The target was UPF0102 protein IMCC1989_627, from Gammaproteobacteria.

Target sequence: MKTKAIGTIAEEAAKDYLCKNQLNFIEKNYHCRQGEIDLIMKEGKLLVFIEVRYRKSKRYGTGIDSITKEKQRRIISAARHYLHKHKLTEAVSCRFDIIGVEPAQKKHKDDSTNKSFYFHWLKHAFY

Starting minibinder sequence: MTEEELKERALRIFARFLRRNGLARRLSEVDILAVNHLRDDLGDAVVIYYRVRPGDIPPPVII

Structure prediction before any mutation:
Amino acid sequence: MKTKAIGTIAEEAAKDYLCKNQLNFIEKNYHCRQGEIDLIMKEGKLLVFIEVRYRKSKRYGTGIDSITKEKQRRIISAARHYLHKHKLTEAVSCRFDIIGVEPAQKKHKDDSTNKSFYFHWLKHAFY
Amino acid sequence: MTEEELKERALRIFARFLRRNGLARRLSEVDILAVNHLRDDLGDAVVIYYRVRPGDIPPPVII
Repeated sequence: MKTKAIGTIAEEAAKDYLCKNQLNFIEKNYHCRQGEIDLIMKEGKLLVFIEVRYRKSKRYGTGIDSITKEKQRRIISAARHYLHKHKLTEAVSCRFDIIGVEPAQKKHKDDSTNKSFYFHWLKHAFY
Repeated sequence: MTEEELKERALRIFARFLRRNGLARRLSEVDILAVNHLRDDLGDAVVIYYRVRPGDIPPPVII
């Protein structure tokens, strides 16, 4: 079995967490020339484009580093490519979220089968 | 077409979106928080951030 990178494990954990919180999975790792989207999901009929941030450092407060305007633009452009590919037209309501994934501390280090994360879900992250 | 002309057209489309979705009858009933233009290989797009009432932030609309 190939060892998965921590970013892939964090992304899968984020997907599972969001599904438990009533989002429905559509696609992951959507790539186009203009940018990438980590997760595409739905909340009801609303498309939700999600940036997954894996955090090794223990930052507190909002819990999320700001995303540069350039990265926001690339995410929006990738979303437009997704919408165009699926022939959505004229006016589309969608949401851009950020989910932070932080490794959880364990009481006992010998629990080799458990991976746990803390999640910080920022809905409507671009205003 | 100028950026201002694109934004004006996008606001007319947005007004139709509001009516079709039962969010407002007129554009004057919503608070426009931002109207952002971007350009990429698909052409121009306008992203509209708005609020219908205080404390409720609907998803933005891409046009």

All structures and binding outcomes described here were computed, not measured.

The first mutant combined the binder substitutions R39H, D41E, I62R and I63T. Predicted affinity decreased relative to the starting design, which remained the baseline. In the binder's third strand, I62 had rested against target residues R80, C94 and F96, and I63 against target A91, while loop residue D41 had hydrogen-bonded to target H81. The mutant could not be placed reliably on the target. Putting a charge at the partly hydrophobic site of I62 was a plausible cause, though it was not tested alone.

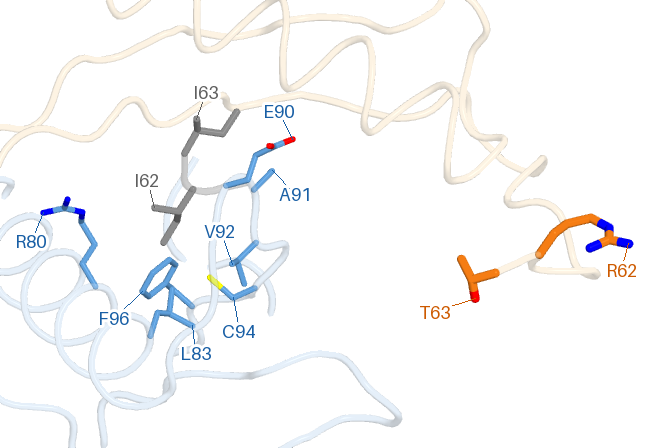
I62R and I63T laid onto the baseline pose near target R80, A91, C94 and F96, with old side chains in gray, new ones in orange and target residues in blue. Dashes in these pictures mark polar contacts in a single prediction; the text counts only contacts that most of the models share.

Combining D40S, D41E, L42K and I57Y also lowered predicted affinity. In the baseline, binder loop residue D40 formed a salt bridge with target R80 and a hydrogen bond with S77, and binder L42 lay against target R80, H81 and H84. No dependable model of the new contacts emerged. Removing a negative charge and adding a positive one probably made the loop a poorer partner for the helix bearing R80.

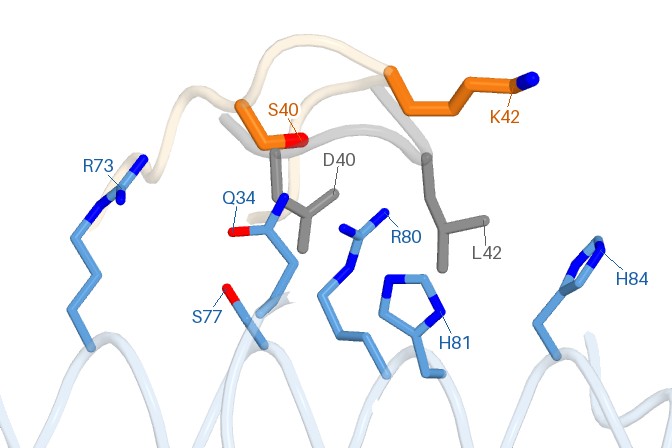
L42K and D40S laid onto the baseline pose beside target S77, R80, H81 and H84.

With R20M, Y49I, P60Y and I62Q, predicted affinity decreased and the binding mode became uncertain. Binder Y49, in the second strand, had contacted target Y127, and the backbone of binder P60 had paired with that of target C94. The mutant removed an aromatic ring at 49, added bulk at 60 and made position 62 polar, any of which might have disturbed the fit.

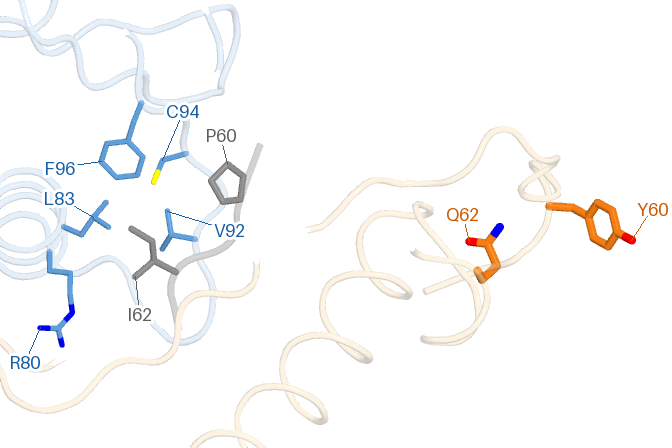
I62Q and P60Y laid onto the baseline pose near target R80, L83, V92, C94 and F96.

The next mutant carried R20G, G22K, A45T and I57P, and its predicted affinity fell. Of the replaced residues, only A45 in the second strand had made substantial contact, against target R80. The new complex was too uncertain to interpret. Branched threonine may have crowded R80, or the glycine and proline changes may have unsettled the binder's helix and loops.

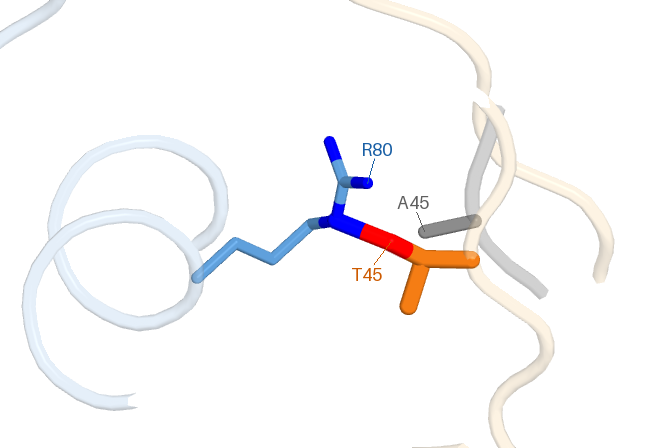
A45T in the binder, shown with target R80.

I57G alone decreased predicted affinity. Binder I57 sat in a loop and only grazed target H124, yet the glycine mutant had no well-defined position on the target. So faint a contact did not explain the result. One possibility was that glycine loosened the loop leading into the third strand.

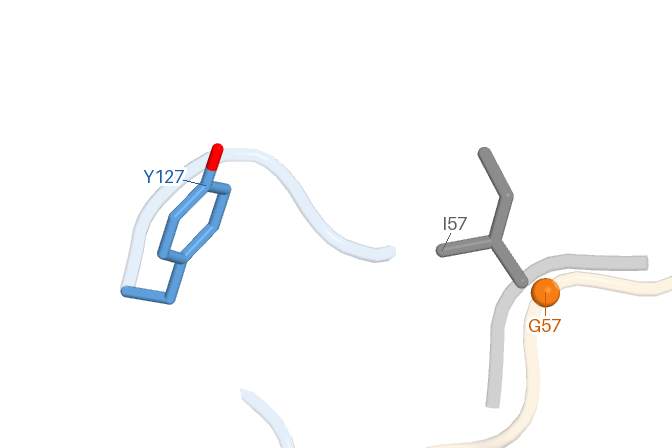
I57G in the binder, shown with target Y127.

The single substitution P60A produced a large increase in predicted affinity, and this mutant became the baseline. Both proline and alanine made a backbone hydrogen bond with target C94, but contacts shifted elsewhere. Binder F17 gained contact with target V92, while binder D40 packed against target R80 and the backbone of binder G43 hydrogen-bonded to it. Binder F17 and V61 lost contact with target S93, as did binder P59 with target L46. Proline lacks an amide hydrogen and restricts backbone geometry, so alanine may have let the third strand settle more naturally alongside the target's strand.

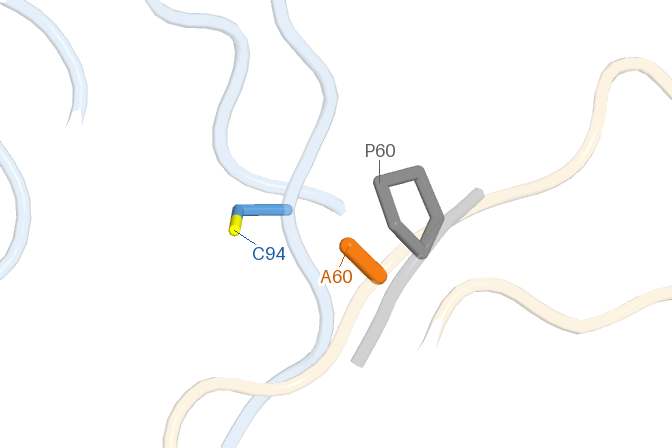
P60A in the binder, shown with target C94.

Adding R20Y, L38A, L42M and I62L to this baseline sharply decreased predicted affinity. Binder L38, in the first strand, had touched target I76, binder L42 had lain along the same target helix, and binder I62 had met R80 and L83. No reliable arrangement was found for the mutant. All three positions stayed nonpolar, which suggested that size and shape mattered too, although no single substitution could be blamed.

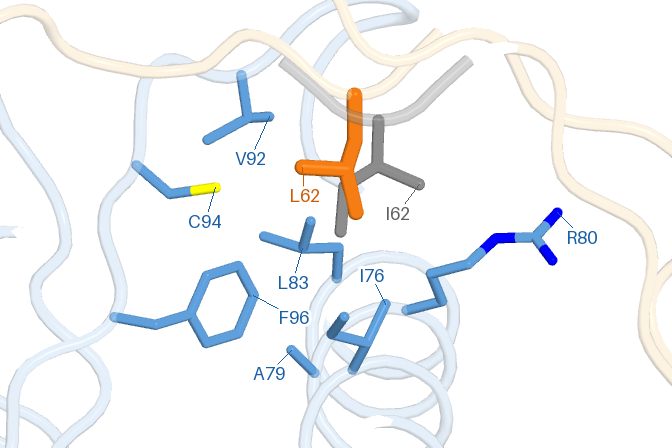
I62L in the binder among target I76, R80, L83, V92, C94 and F96.

I13R, L23P, Y49F and P59V were then introduced together. Predicted affinity increased, and all four were carried forward into the new baseline. In the binder's helix, R13 kept the contact that isoleucine had made with target E90 and added a salt bridge to it. Binder F49 retained the tyrosine's contacts with target H124 and Y127 and also reached F96, a suitable neighbor for a ring without a hydroxyl. Binder V59 kept target S93 and added L46, while loop position 23 made no lasting contact before or after.

Elsewhere, binder F17 regained target S93 and binder L38 gained R80, though binder I62 lost its packing against C94. The charge pair and the broader nonpolar packing were both plausible sources of the gain, but their shares could not be separated.

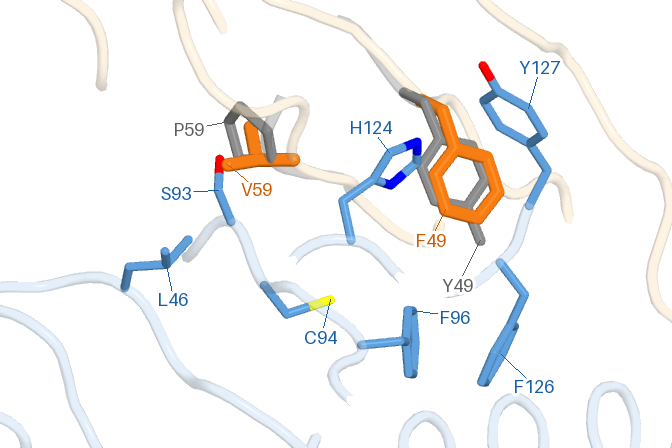
Y49F and P59V in the binder, with target L46, S93, F96, H124 and Y127.

For the mutant with R20Q, Y50L, I57P and P58K, predicted affinity dropped steeply. Binder Y50, in the second strand, had hydrogen-bonded to target S93, whereas leucine made no persistent contact. Position 57 gave up its packing against target K123 and only brushed H124. Binder K58 still packed against H124 and added a backbone hydrogen bond to it. Other contacts appeared, including a hydrogen bond from binder N36 to the backbone of target Y127, but binder F17 lost E90 and V92, and binder L38 lost R80. The new hydrogen bonds apparently did not make up for the losses.

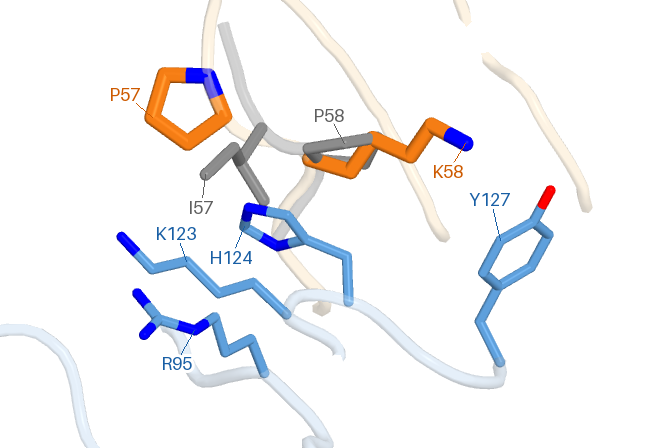
P58K and I57P in the binder, with target R95, K123, H124 and Y127.

Together, F17H, A45Q, F49M and I62E caused a large decrease in predicted affinity. From the binder's helix, F17 had covered the target loop from E90 to S93, while binder F49 had sat among target F96, H124 and Y127. The mutant's placement was unresolved. A more polar ring at 17, a longer side chain at 45, a lost ring at 49 and a charge beside target L83 probably eroded several nonpolar contacts at once.

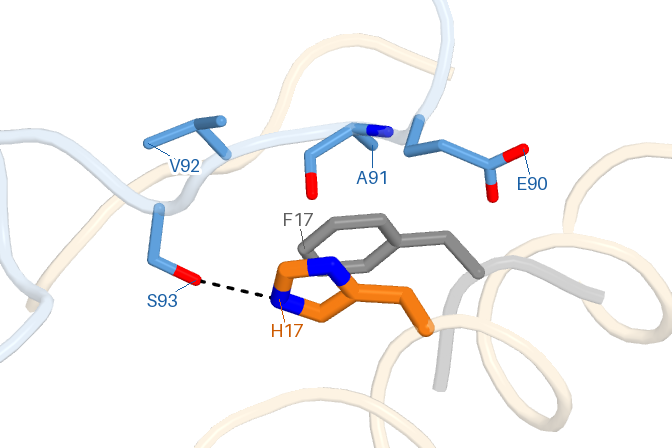
F17H in the binder beside target E90, A91, V92 and S93.

D41E on its own left predicted affinity essentially unchanged, and the baseline was kept. Binder D41 had contacted target Q34 and hydrogen-bonded to H81, whereas the longer glutamate only skimmed R33 and Q34. The aspartate's contacts therefore seemed to contribute little, and the earlier mutants containing D41E had more likely suffered from their other substitutions.

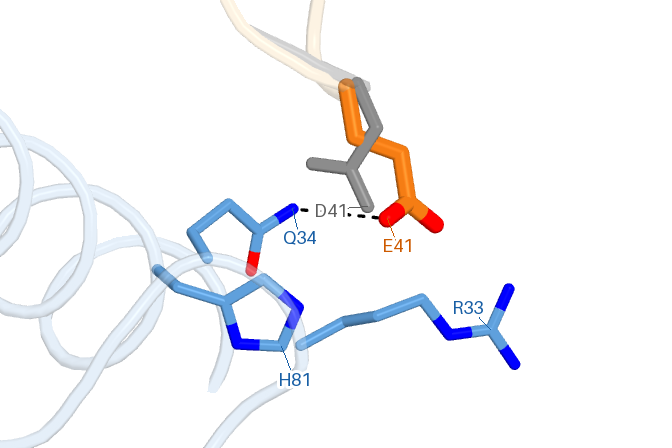
D41E in the binder near target R33, Q34 and H81.

A mutant bearing R13F, L42A, A60I and I62R showed a marked fall in predicted affinity. Its contacts could not be assigned with confidence. Phenylalanine could not preserve the salt bridge from binder R13 to target E90, and alanine offered less surface than binder L42 to target R80, H81 and H84. Extra bulk at 60 and a positive charge at 62, near target R80, may have added to the cost.

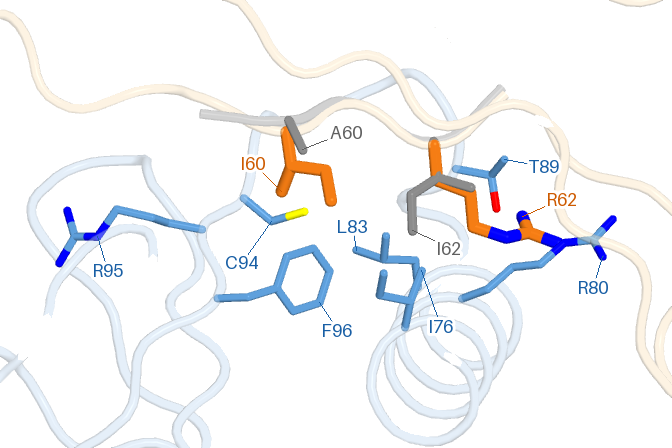
A60I and I62R laid onto the baseline pose near target R80, L83, C94, R95 and F96.

When N21P, A34R, A45S and A60P were combined, predicted affinity decreased greatly and no trustworthy complex was obtained. Restoring proline at 60 reversed a substitution that had been strongly favorable alone, making it a likely contributor. In addition, arginine replaced the small binder A34 against target Y127, serine added polarity beside target R80, and proline at 21 may have distorted the binder's helix.

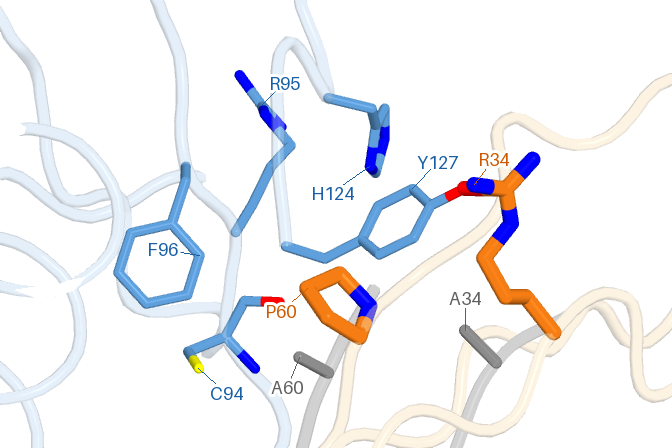
A60P and A34R in the binder, with target C94, R95, F96, H124 and Y127.

P58D by itself lowered predicted affinity. Aspartate contacted target H124 just as proline had, but the neighboring binder residue I57 lost its contact with target K123. Proline's rigidity may have held this loop in a useful shape, in contrast to its apparent effect in the strand at position 60.

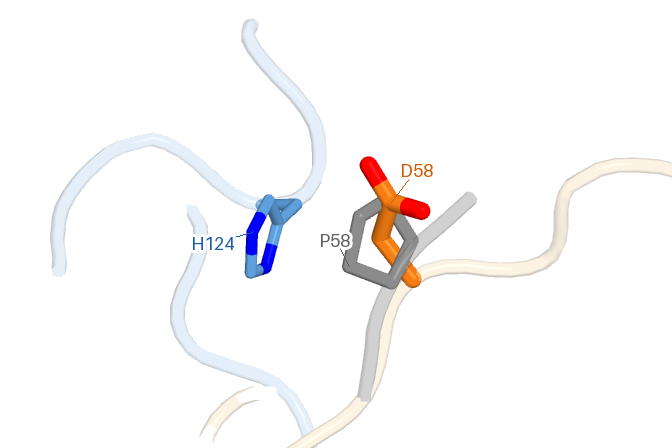
P58D in the binder beside target H124.

With I63M, predicted affinity stayed about the same, so the substitution was not retained. Both side chains lay against target E90 at the end of the binder's third strand. This terminal position seemed to accept branched and unbranched nonpolar residues alike.

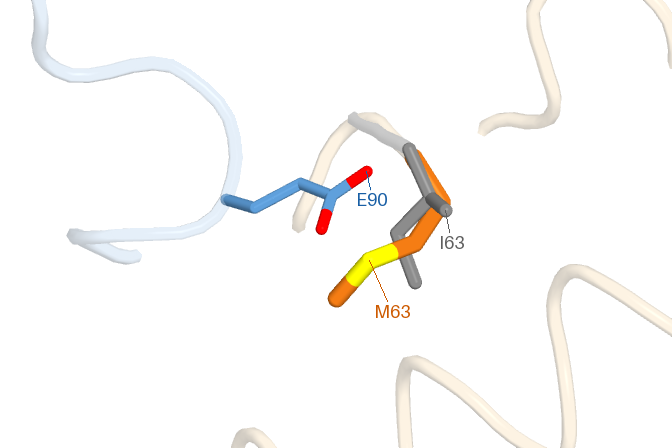
I63M in the binder beside target E90.

L33F made no appreciable difference to predicted affinity and was not carried forward. In the binder's first strand, phenylalanine kept leucine's contact with target Y127 and also reached H124, as did binder I57. The additional contacts brought no evident benefit, for reasons the model did not reveal.

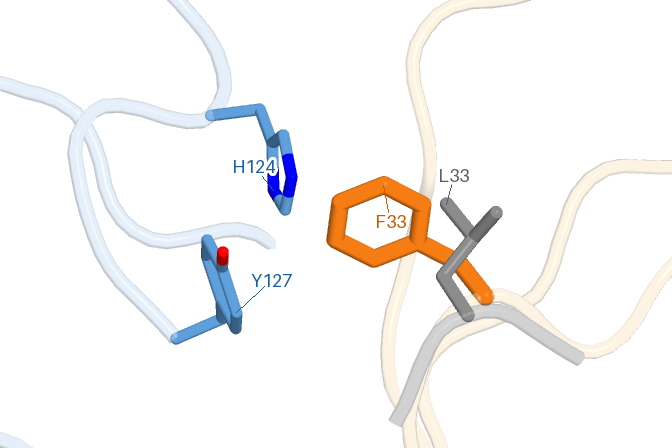
L33F in the binder beside target H124 and Y127.

The best design overall thus carried P60A together with I13R, L23P, Y49F and P59V. Its predicted affinity was far higher than that of the starting design, and its interface was modelled with confidence.

Final minibinder sequence: MTEEELKERALRRFARFLRRNGPARRLSEVDILAVNHLRDDLGDAVVIFYRVRPGDIPVAVII

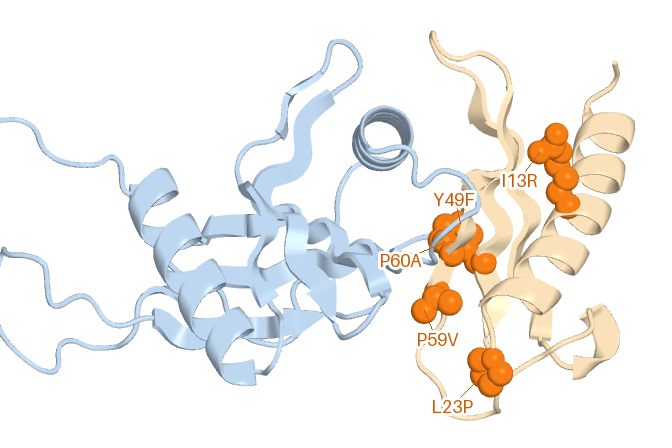
The whole final complex, with the target in pale blue, the binder in pale orange and the side chains that differ from the start as orange spheres.

For this target, the predictions favored a binder strand paired with the backbone of target C94, with alanine at binder position 60, the only substitution shown to help on its own. Around it they favored nonpolar binder side chains: V59 against target L46 and S93, I62 against R80 and L83, F49 among F96, H124 and Y127, and F17 over the loop from E90 to S93. The best design also matched charges, pairing binder R13 with target E90 and binder D40 with target R80. Binder L38, L42 and A45 packed around that arginine, the backbone from 42 to 44 hydrogen-bonded to it, and binder Y50 hydrogen-bonded to target S93. Support for these choices came from modelled contacts and combined substitutions, so their individual importance remained uncertain.

The predictions disfavored proline at binder position 60, glycine at 57 and aspartate at 58. Mutants that placed a bulky residue at 60 or replaced L42, A45 or I62 also consistently lost predicted affinity, though always in company with other substitutions. Positions 33, 41 and 63 tolerated conservative changes without any clear gain.